A minibinder against a GntR family transcriptional regulator

An exposed glutamate, acidic between a nearby lysine and arginine, marked the site addressed on this GntR family DNA-binding transcriptional regulator from Microbacteriaceae. Beyond it ran a largely nonpolar helical surface bearing a tyrosine. All structures and effects on binding described here were computed rather than measured, and may be mistaken.

Target sequence: MRQPPTHTPPAGPTADGADTDAAVDSADMADAAVEREARPDGVYRALLRSIIAGEAAPGSRLKERELSERFEVSRIPVRQALQRLESEGFVVAEPRRGAVVRPMTRHDVEELFDARLCIEPFATRQAALRLSAGIEAADSLVESLASAQTQFAGGDEAEGISSNLRFHAEIVRLSGNSLLVRSLQPMLGRMEWIFRLTHGAREGDQAGEHRQLYDALVQGKAELAAAQAYAHIELGRAPTLAALAPYLTR

Starting minibinder, 64 residues: LNWDLEEAGSEEDNEDLLEFFKKNPEILRKVKERMKDFFEYIAAIFKEKLGLTDEEIERILEGL

In the starting model, that glutamate, target Glu223, lay against binder Leu17, Tyr41 and Ile45, while the tyrosine, target Tyr230, was surrounded by binder Ile27, Lys30, Val31 and Met35. Binder Phe20 covered target Leu224, Ala227 and Gln228, and Trp3 in the binder's opening loop rested on target Phe122 and Arg125. This sequence served as the first working design, and each variant was compared with the working design from which it was made.

Within the binder's third helix, the Y41H mutation increased predicted affinity for the target. Tyr41 had hydrogen bonded to target Arg125 and Glu223 and leaned on the latter. His41 gave up the bond to Arg125 but kept both interactions with Glu223, suggesting that a smaller polar ring fitted better beside the glutamate. The variant became the working design.

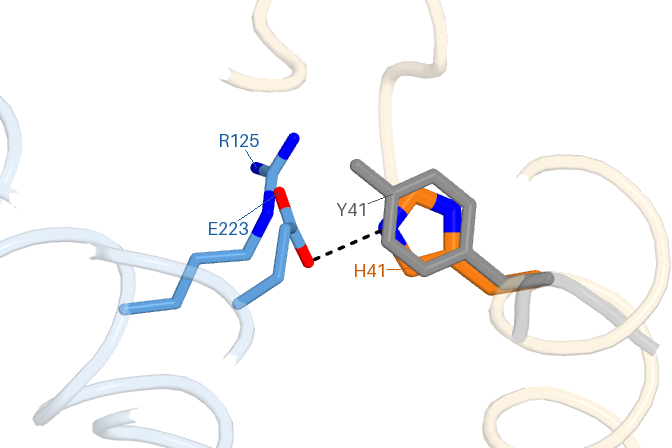
Y41H beside target Arg125 and Glu223, with the old side chain in gray, the new one in orange and target residues in blue. Throughout, dashed lines are the polar contacts of just the one model drawn; the discussion ignores those that don't recur across predictions.

With H41R, affinity was expected to fall sharply. His41 had both touched and hydrogen bonded to target Glu223, whereas the arginine variant could not be placed reliably. Arginine can pair with glutamate, but its length, or its charge near target Arg125, may have interfered. His41 stayed.

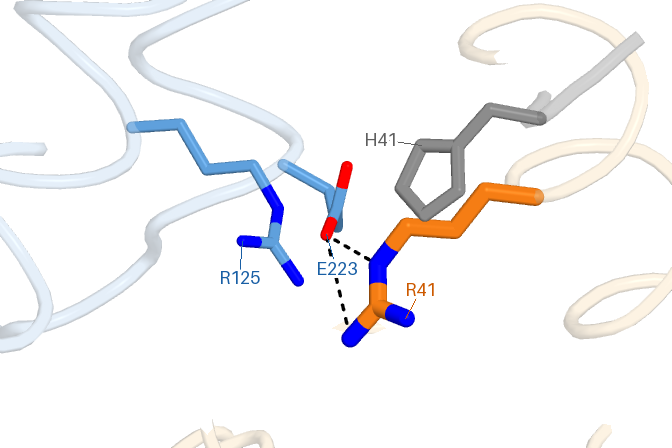
H41R with target Arg125 and Glu223.

H41N was assessed, and the binder was predicted to fall far short of the working design. Asn41 still hydrogen bonded to target Glu223 but no longer packed against it, and binder Phe38 lost contact with target Tyr230. The histidine ring apparently supplied a fit that a hydrogen bond alone could not replace, and it was retained.

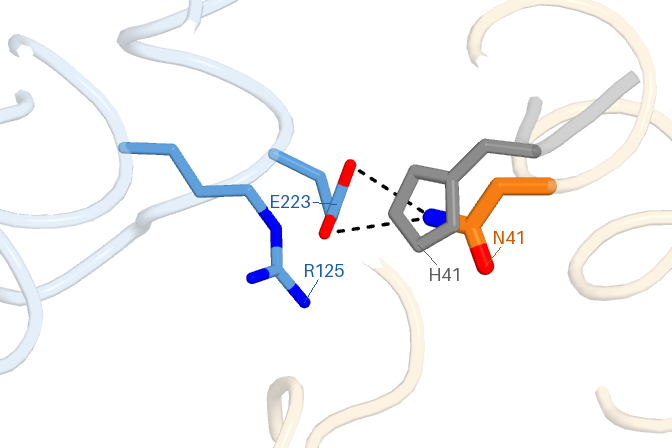
H41N with target Arg125 and Glu223.

In the binder's first helix, F20N greatly decreased computed affinity and was discarded. Phe20 had spread over target Leu224, Ala227 and Gln228, and with asparagine there no dependable binding arrangement emerged. A small polar amide was probably poor cover for this mostly nonpolar patch.

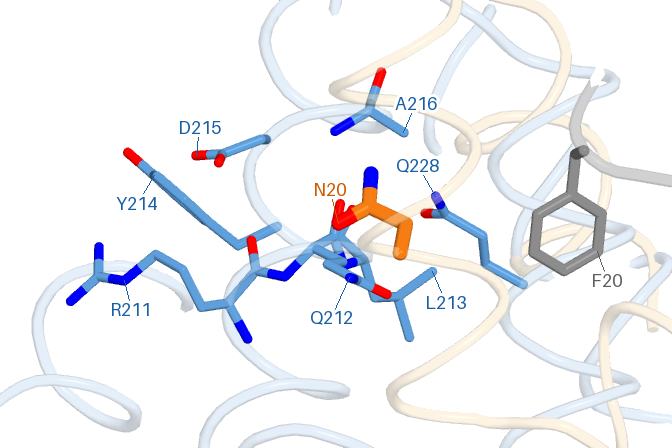
F20N, overlaid on the earlier design's pose, with target Arg211 through Ala216 and Gln228.

Given F20I, affinity was likely to drop steeply. The phenylalanine's packing around target Ala227 again gave way to an uncertain placement. Since isoleucine is nonpolar too, the patch seemed to call for the reach or flat face of a ring as well. Phe20 remained.

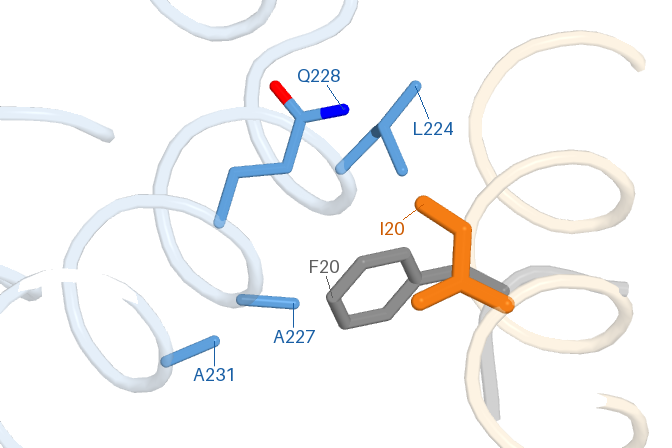
F20I, overlaid on the earlier design's pose, with target Leu224, Ala227, Gln228 and Ala231.

The R34Y variant underperformed the working design by a wide predicted margin and was set aside. Arg34, in the binder's second helix, had formed salt bridges with target Asp114 and Glu234, despite the like charge of target Arg237 nearby. Neutral tyrosine could not supply those bridges, which may explain why the variant found no convincing position.

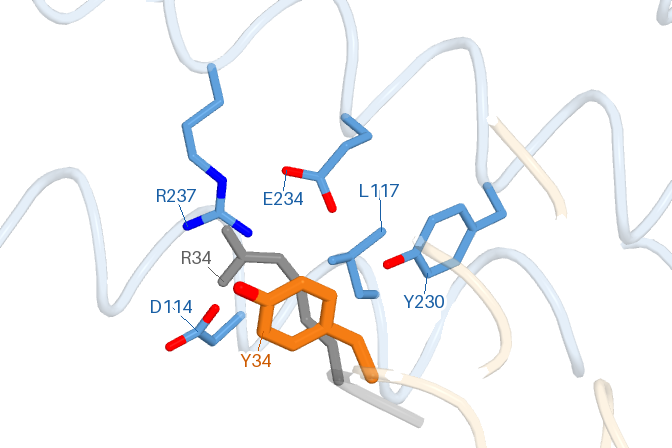
R34Y, overlaid on the earlier design's pose, with target Asp114, Tyr230, Glu234 and Arg237.

Together, the binder mutations L1F and R34F greatly lowered modelled affinity. Leu1 had touched target Phe122, and Arg34 had paired with target Asp114 and Glu234. The new complex was too uncertain to interpret. Losing the arginine's charge was a plausible cause, as with R34Y, but the effect of L1F could not be separated. Neither was kept.

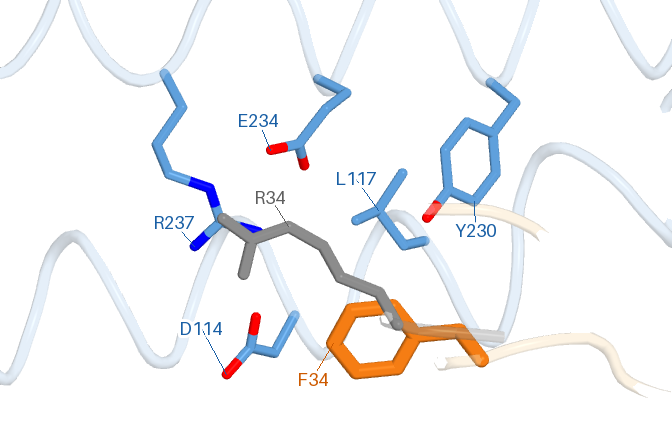
R34F with target Asp114, Leu117, Tyr230, Glu234 and Arg237.

With L1M and M35I combined, a large loss of affinity was expected. Binder Leu1 had rested on target Phe122, and Met35, in the loop after the second helix, on target Leu117 and Tyr230. No trustworthy pose remained. Branched isoleucine may have fitted poorly where flexible methionine had lain, although either mutation could have been responsible. Both were dropped.

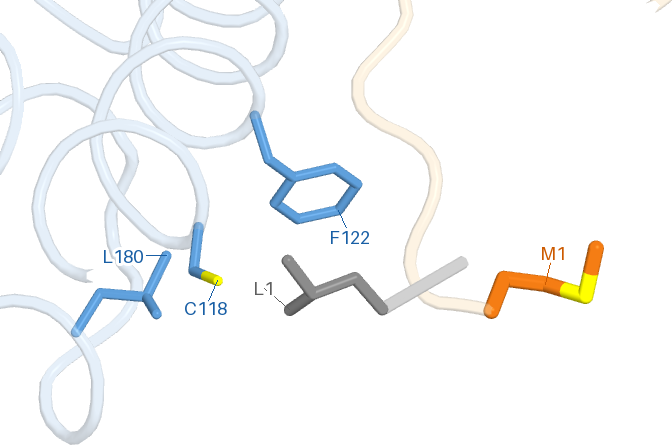
L1M, overlaid on the earlier design's pose, with target Cys118, Phe122 and Leu180.

D4N and L17H were assessed together, and the predicted binding was far weaker than that of the working design. Binder Asp4 had hydrogen bonded through its backbone to target Arg125, and Leu17 had lain against target Glu223. The variant's placement was unresolved. Because asparagine could in principle keep a backbone bond, a polar ring replacing leucine was the likelier difficulty, though this was not isolated. Neither mutation was carried forward.

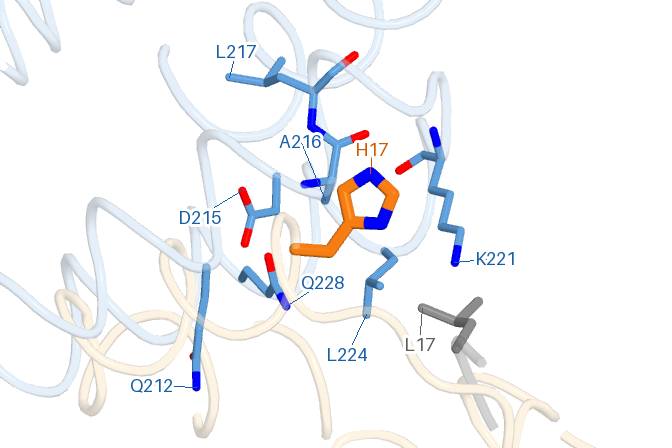
L17H, overlaid on the earlier design's pose, with target residues including Lys221, Leu224 and Gln228.

Within the binder, E15R and L61A jointly raised predicted affinity. Neither position, in the first and fourth helices respectively, made lasting contact with the target before or after, although binder Glu12 gained packing against target Lys221. The contacts did not explain the gain directly, and an effect on the binder's fold or charge balance was only a possibility. Both mutations joined His41 in the working design.

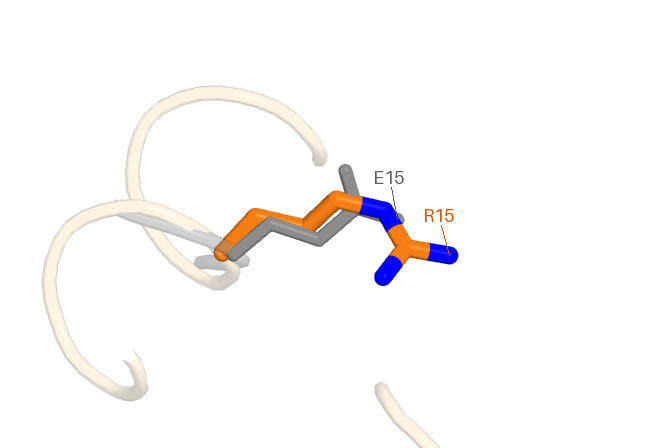
E15R, with no target residue near enough to be drawn.

In the case of F20W, affinity was expected to decrease. Trp20 covered the same target residues as Phe20, namely Leu224, Ala227, Gln228 and Ala231, and binder Arg34 came against target Arg237. An aromatic ring thus preserved the patch contacts, but the larger one perhaps fitted less comfortably or nudged two positive charges together. Phe20 was kept.

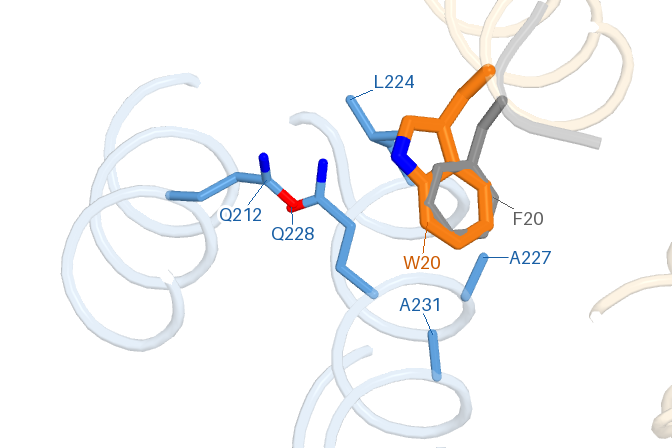
F20W with target Gln212, Leu224, Ala227, Gln228 and Ala231.

On assessment, G9N was predicted to trail far behind the working design. This binder loop position only grazed target Glu223 with either residue, and binder Arg34 even gained a salt bridge to target Asp114, so the contacts left the loss unexplained. The loop may have depended on glycine's backbone freedom, and Gly9 stayed.

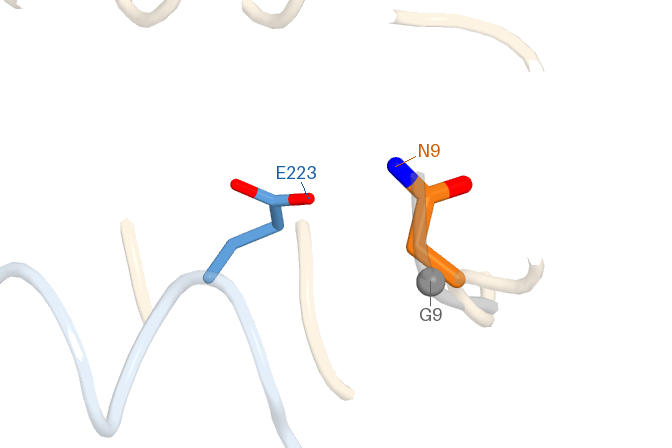
G9N with target Glu223.

In the binder's opening loop, W3Y with E7D sharply reduced computed affinity. Trp3 had spanned target Pro121, Phe122 and Arg125, whereas Tyr3 reached only Arg125. Position 7 made glancing contacts either way. Binder Glu12 lost its hold on target Lys221, and binder Asp13 its bond to the backbone of target Ala222, though binder Lys30 gained a salt bridge to target Glu234. The smaller ring may have loosened this end of the interface, but E7D could have contributed. The pair was rejected.

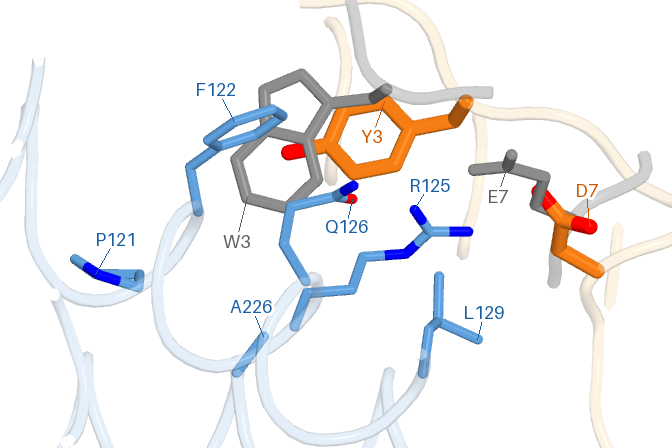
W3Y and E7D with target Pro121, Phe122, Arg125, Gln126 and Leu129.

With D13E and the reversion H41Y, affinity was predicted to fall a long way. Binder Asp13 had hydrogen bonded to the backbone of target Ala222, Glu223 and Leu224, apparently capping the start of a helix, where free amide groups welcome a carboxylate. The longer Glu13 kept only its packing against target Lys221, and binder Glu12 lost its contacts with that lysine. Tyr41 recovered its bond to target Arg125. Tyrosine had already fared worse than histidine here, so the lost cap was probably only part of the cost. The working design was unchanged.

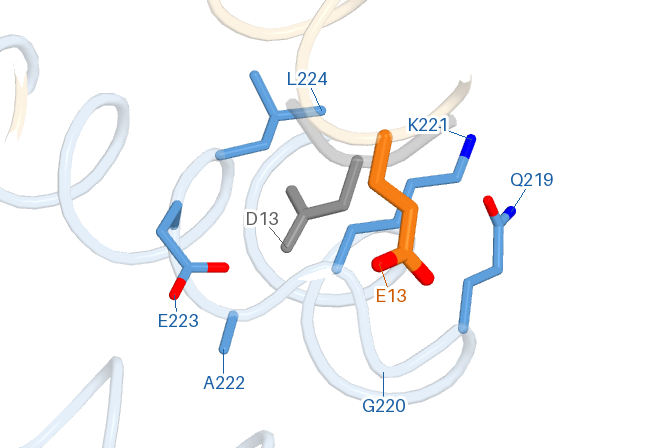
D13E with target Gln219 through Leu224.

I27L was assessed and predicted to underperform the working design. Ile27, in the binder's second helix, had touched target Tyr230, Ala231 and Leu235, and Leu27 kept only the latter two. Binder Val31 gained a backbone hydrogen bond to Tyr230, and binder Arg34 a salt bridge to target Asp114. Even so, isoleucine's branching seemed better suited to the space beside the tyrosine, and it was retained.

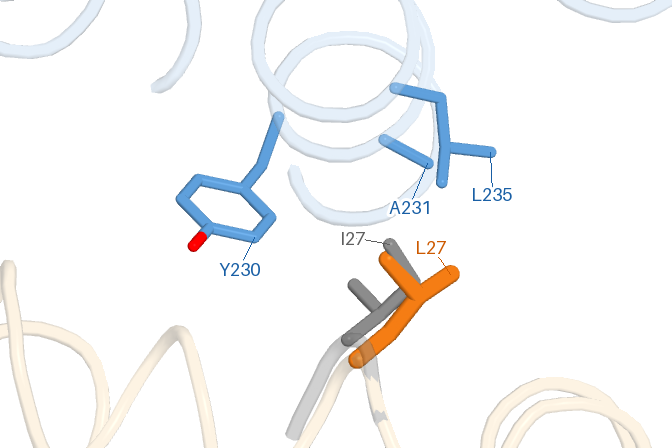
I27L with target Tyr230, Ala231 and Leu235.

Within the binder's first helix, N14Q and L17I greatly decreased predicted affinity. Asn14 had brushed target Glu223, while Gln14 had no regular partner, and position 17 moved from Glu223 to target Leu224. The whole binder shifted, bringing its Phe20 and Asn24 to target Gln212 and pulling Trp3 off its patch. Altered packing at position 17 may have driven the move, but the two mutations were not separated. Neither was adopted.

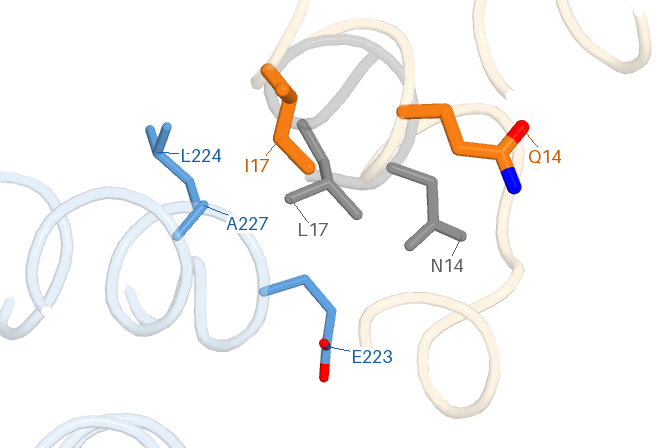
L17I and N14Q with target Glu223, Leu224 and Ala227.

Given W3D and A8W, affinity was expected to decline steeply. Binder Trp3 had covered target Pro121, Phe122 and Arg125, and Ala8 had sat against target Glu223. Neither replacement held a stable contact, and binder Leu1 and Asp4 also let go of target Phe122 and Arg125. The loop seemed to have lifted away, whether from the missing ring, the added bulk or both. The variant was discarded.

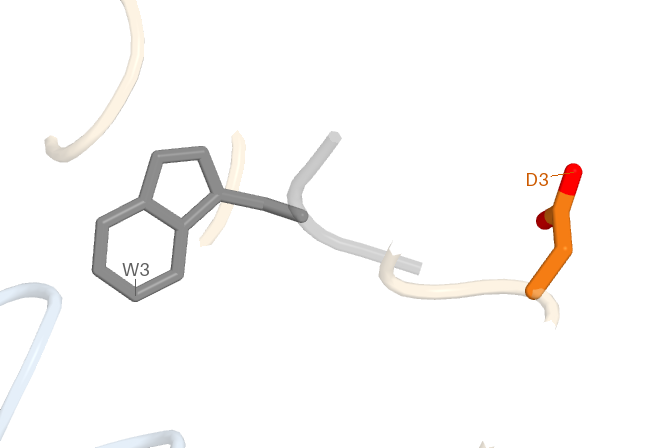
W3D, with the old binder overlaid on the new pose and no target residue near enough to be drawn.

When V31G was assessed, modelled binding fell far below that of the working design. Binder Val31 had pressed against target Tyr230, whereas Gly31 offered it only a backbone hydrogen bond. New packing appeared elsewhere, including binder Phe39 on Tyr230, but binder Glu12 lost target Lys221 and binder Asp13 lost its bond to target Ala222. Glycine probably left a gap and may have weakened the second helix. Val31 stayed.

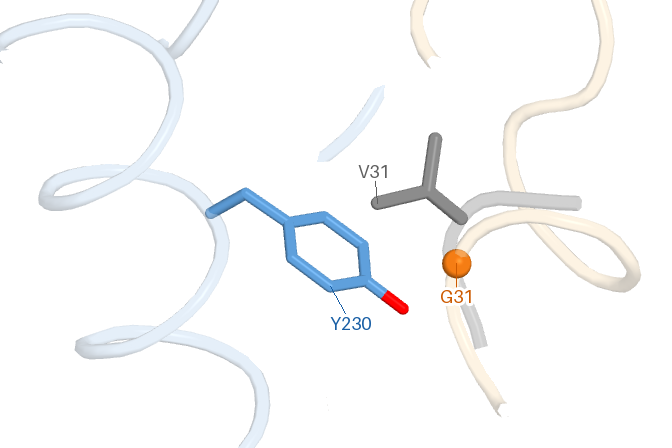
V31G with target Tyr230.

The best design overall carried Y41H, E15R and L61A. It was predicted to bind far better than the starting sequence, with a confidently modelled interface.

Final sequence: LNWDLEEAGSEEDNRDLLEFFKKNPEILRKVKERMKDFFEHIAAIFKEKLGLTDEEIERIAEGL

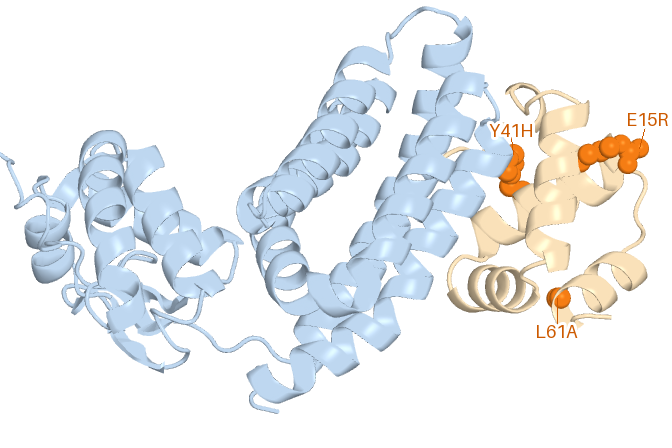
The whole final complex, with the target in pale blue, the binder in pale orange and the side chains changed from the start as orange spheres.

For this target, the predictions favored closely fitted nonpolar side chains along the helix bearing Tyr230. That meant phenylalanine at binder position 20, ahead of asparagine, isoleucine or tryptophan, and binder Ile27 and Val31 against the tyrosine. Beside target Glu223 they favored histidine at position 41, a compact ring able both to pack and to hydrogen bond. Near target Glu234 they preferred positively charged Arg34 to an aromatic residue, and in the binder's opening loop they preferred Gly9 to asparagine.

Evidence from paired mutations, and therefore less certain, supported a broad ring at binder position 3, a short carboxylate at 13 to cap the target helix, and nonpolar Leu17 and Met35. Arg15 and Ala61 were favored as a pair, away from direct contact. The predictions argued against stripping out packing side chains, changing their shape where they already fitted, or accepting an extra polar contact at the expense of that fit.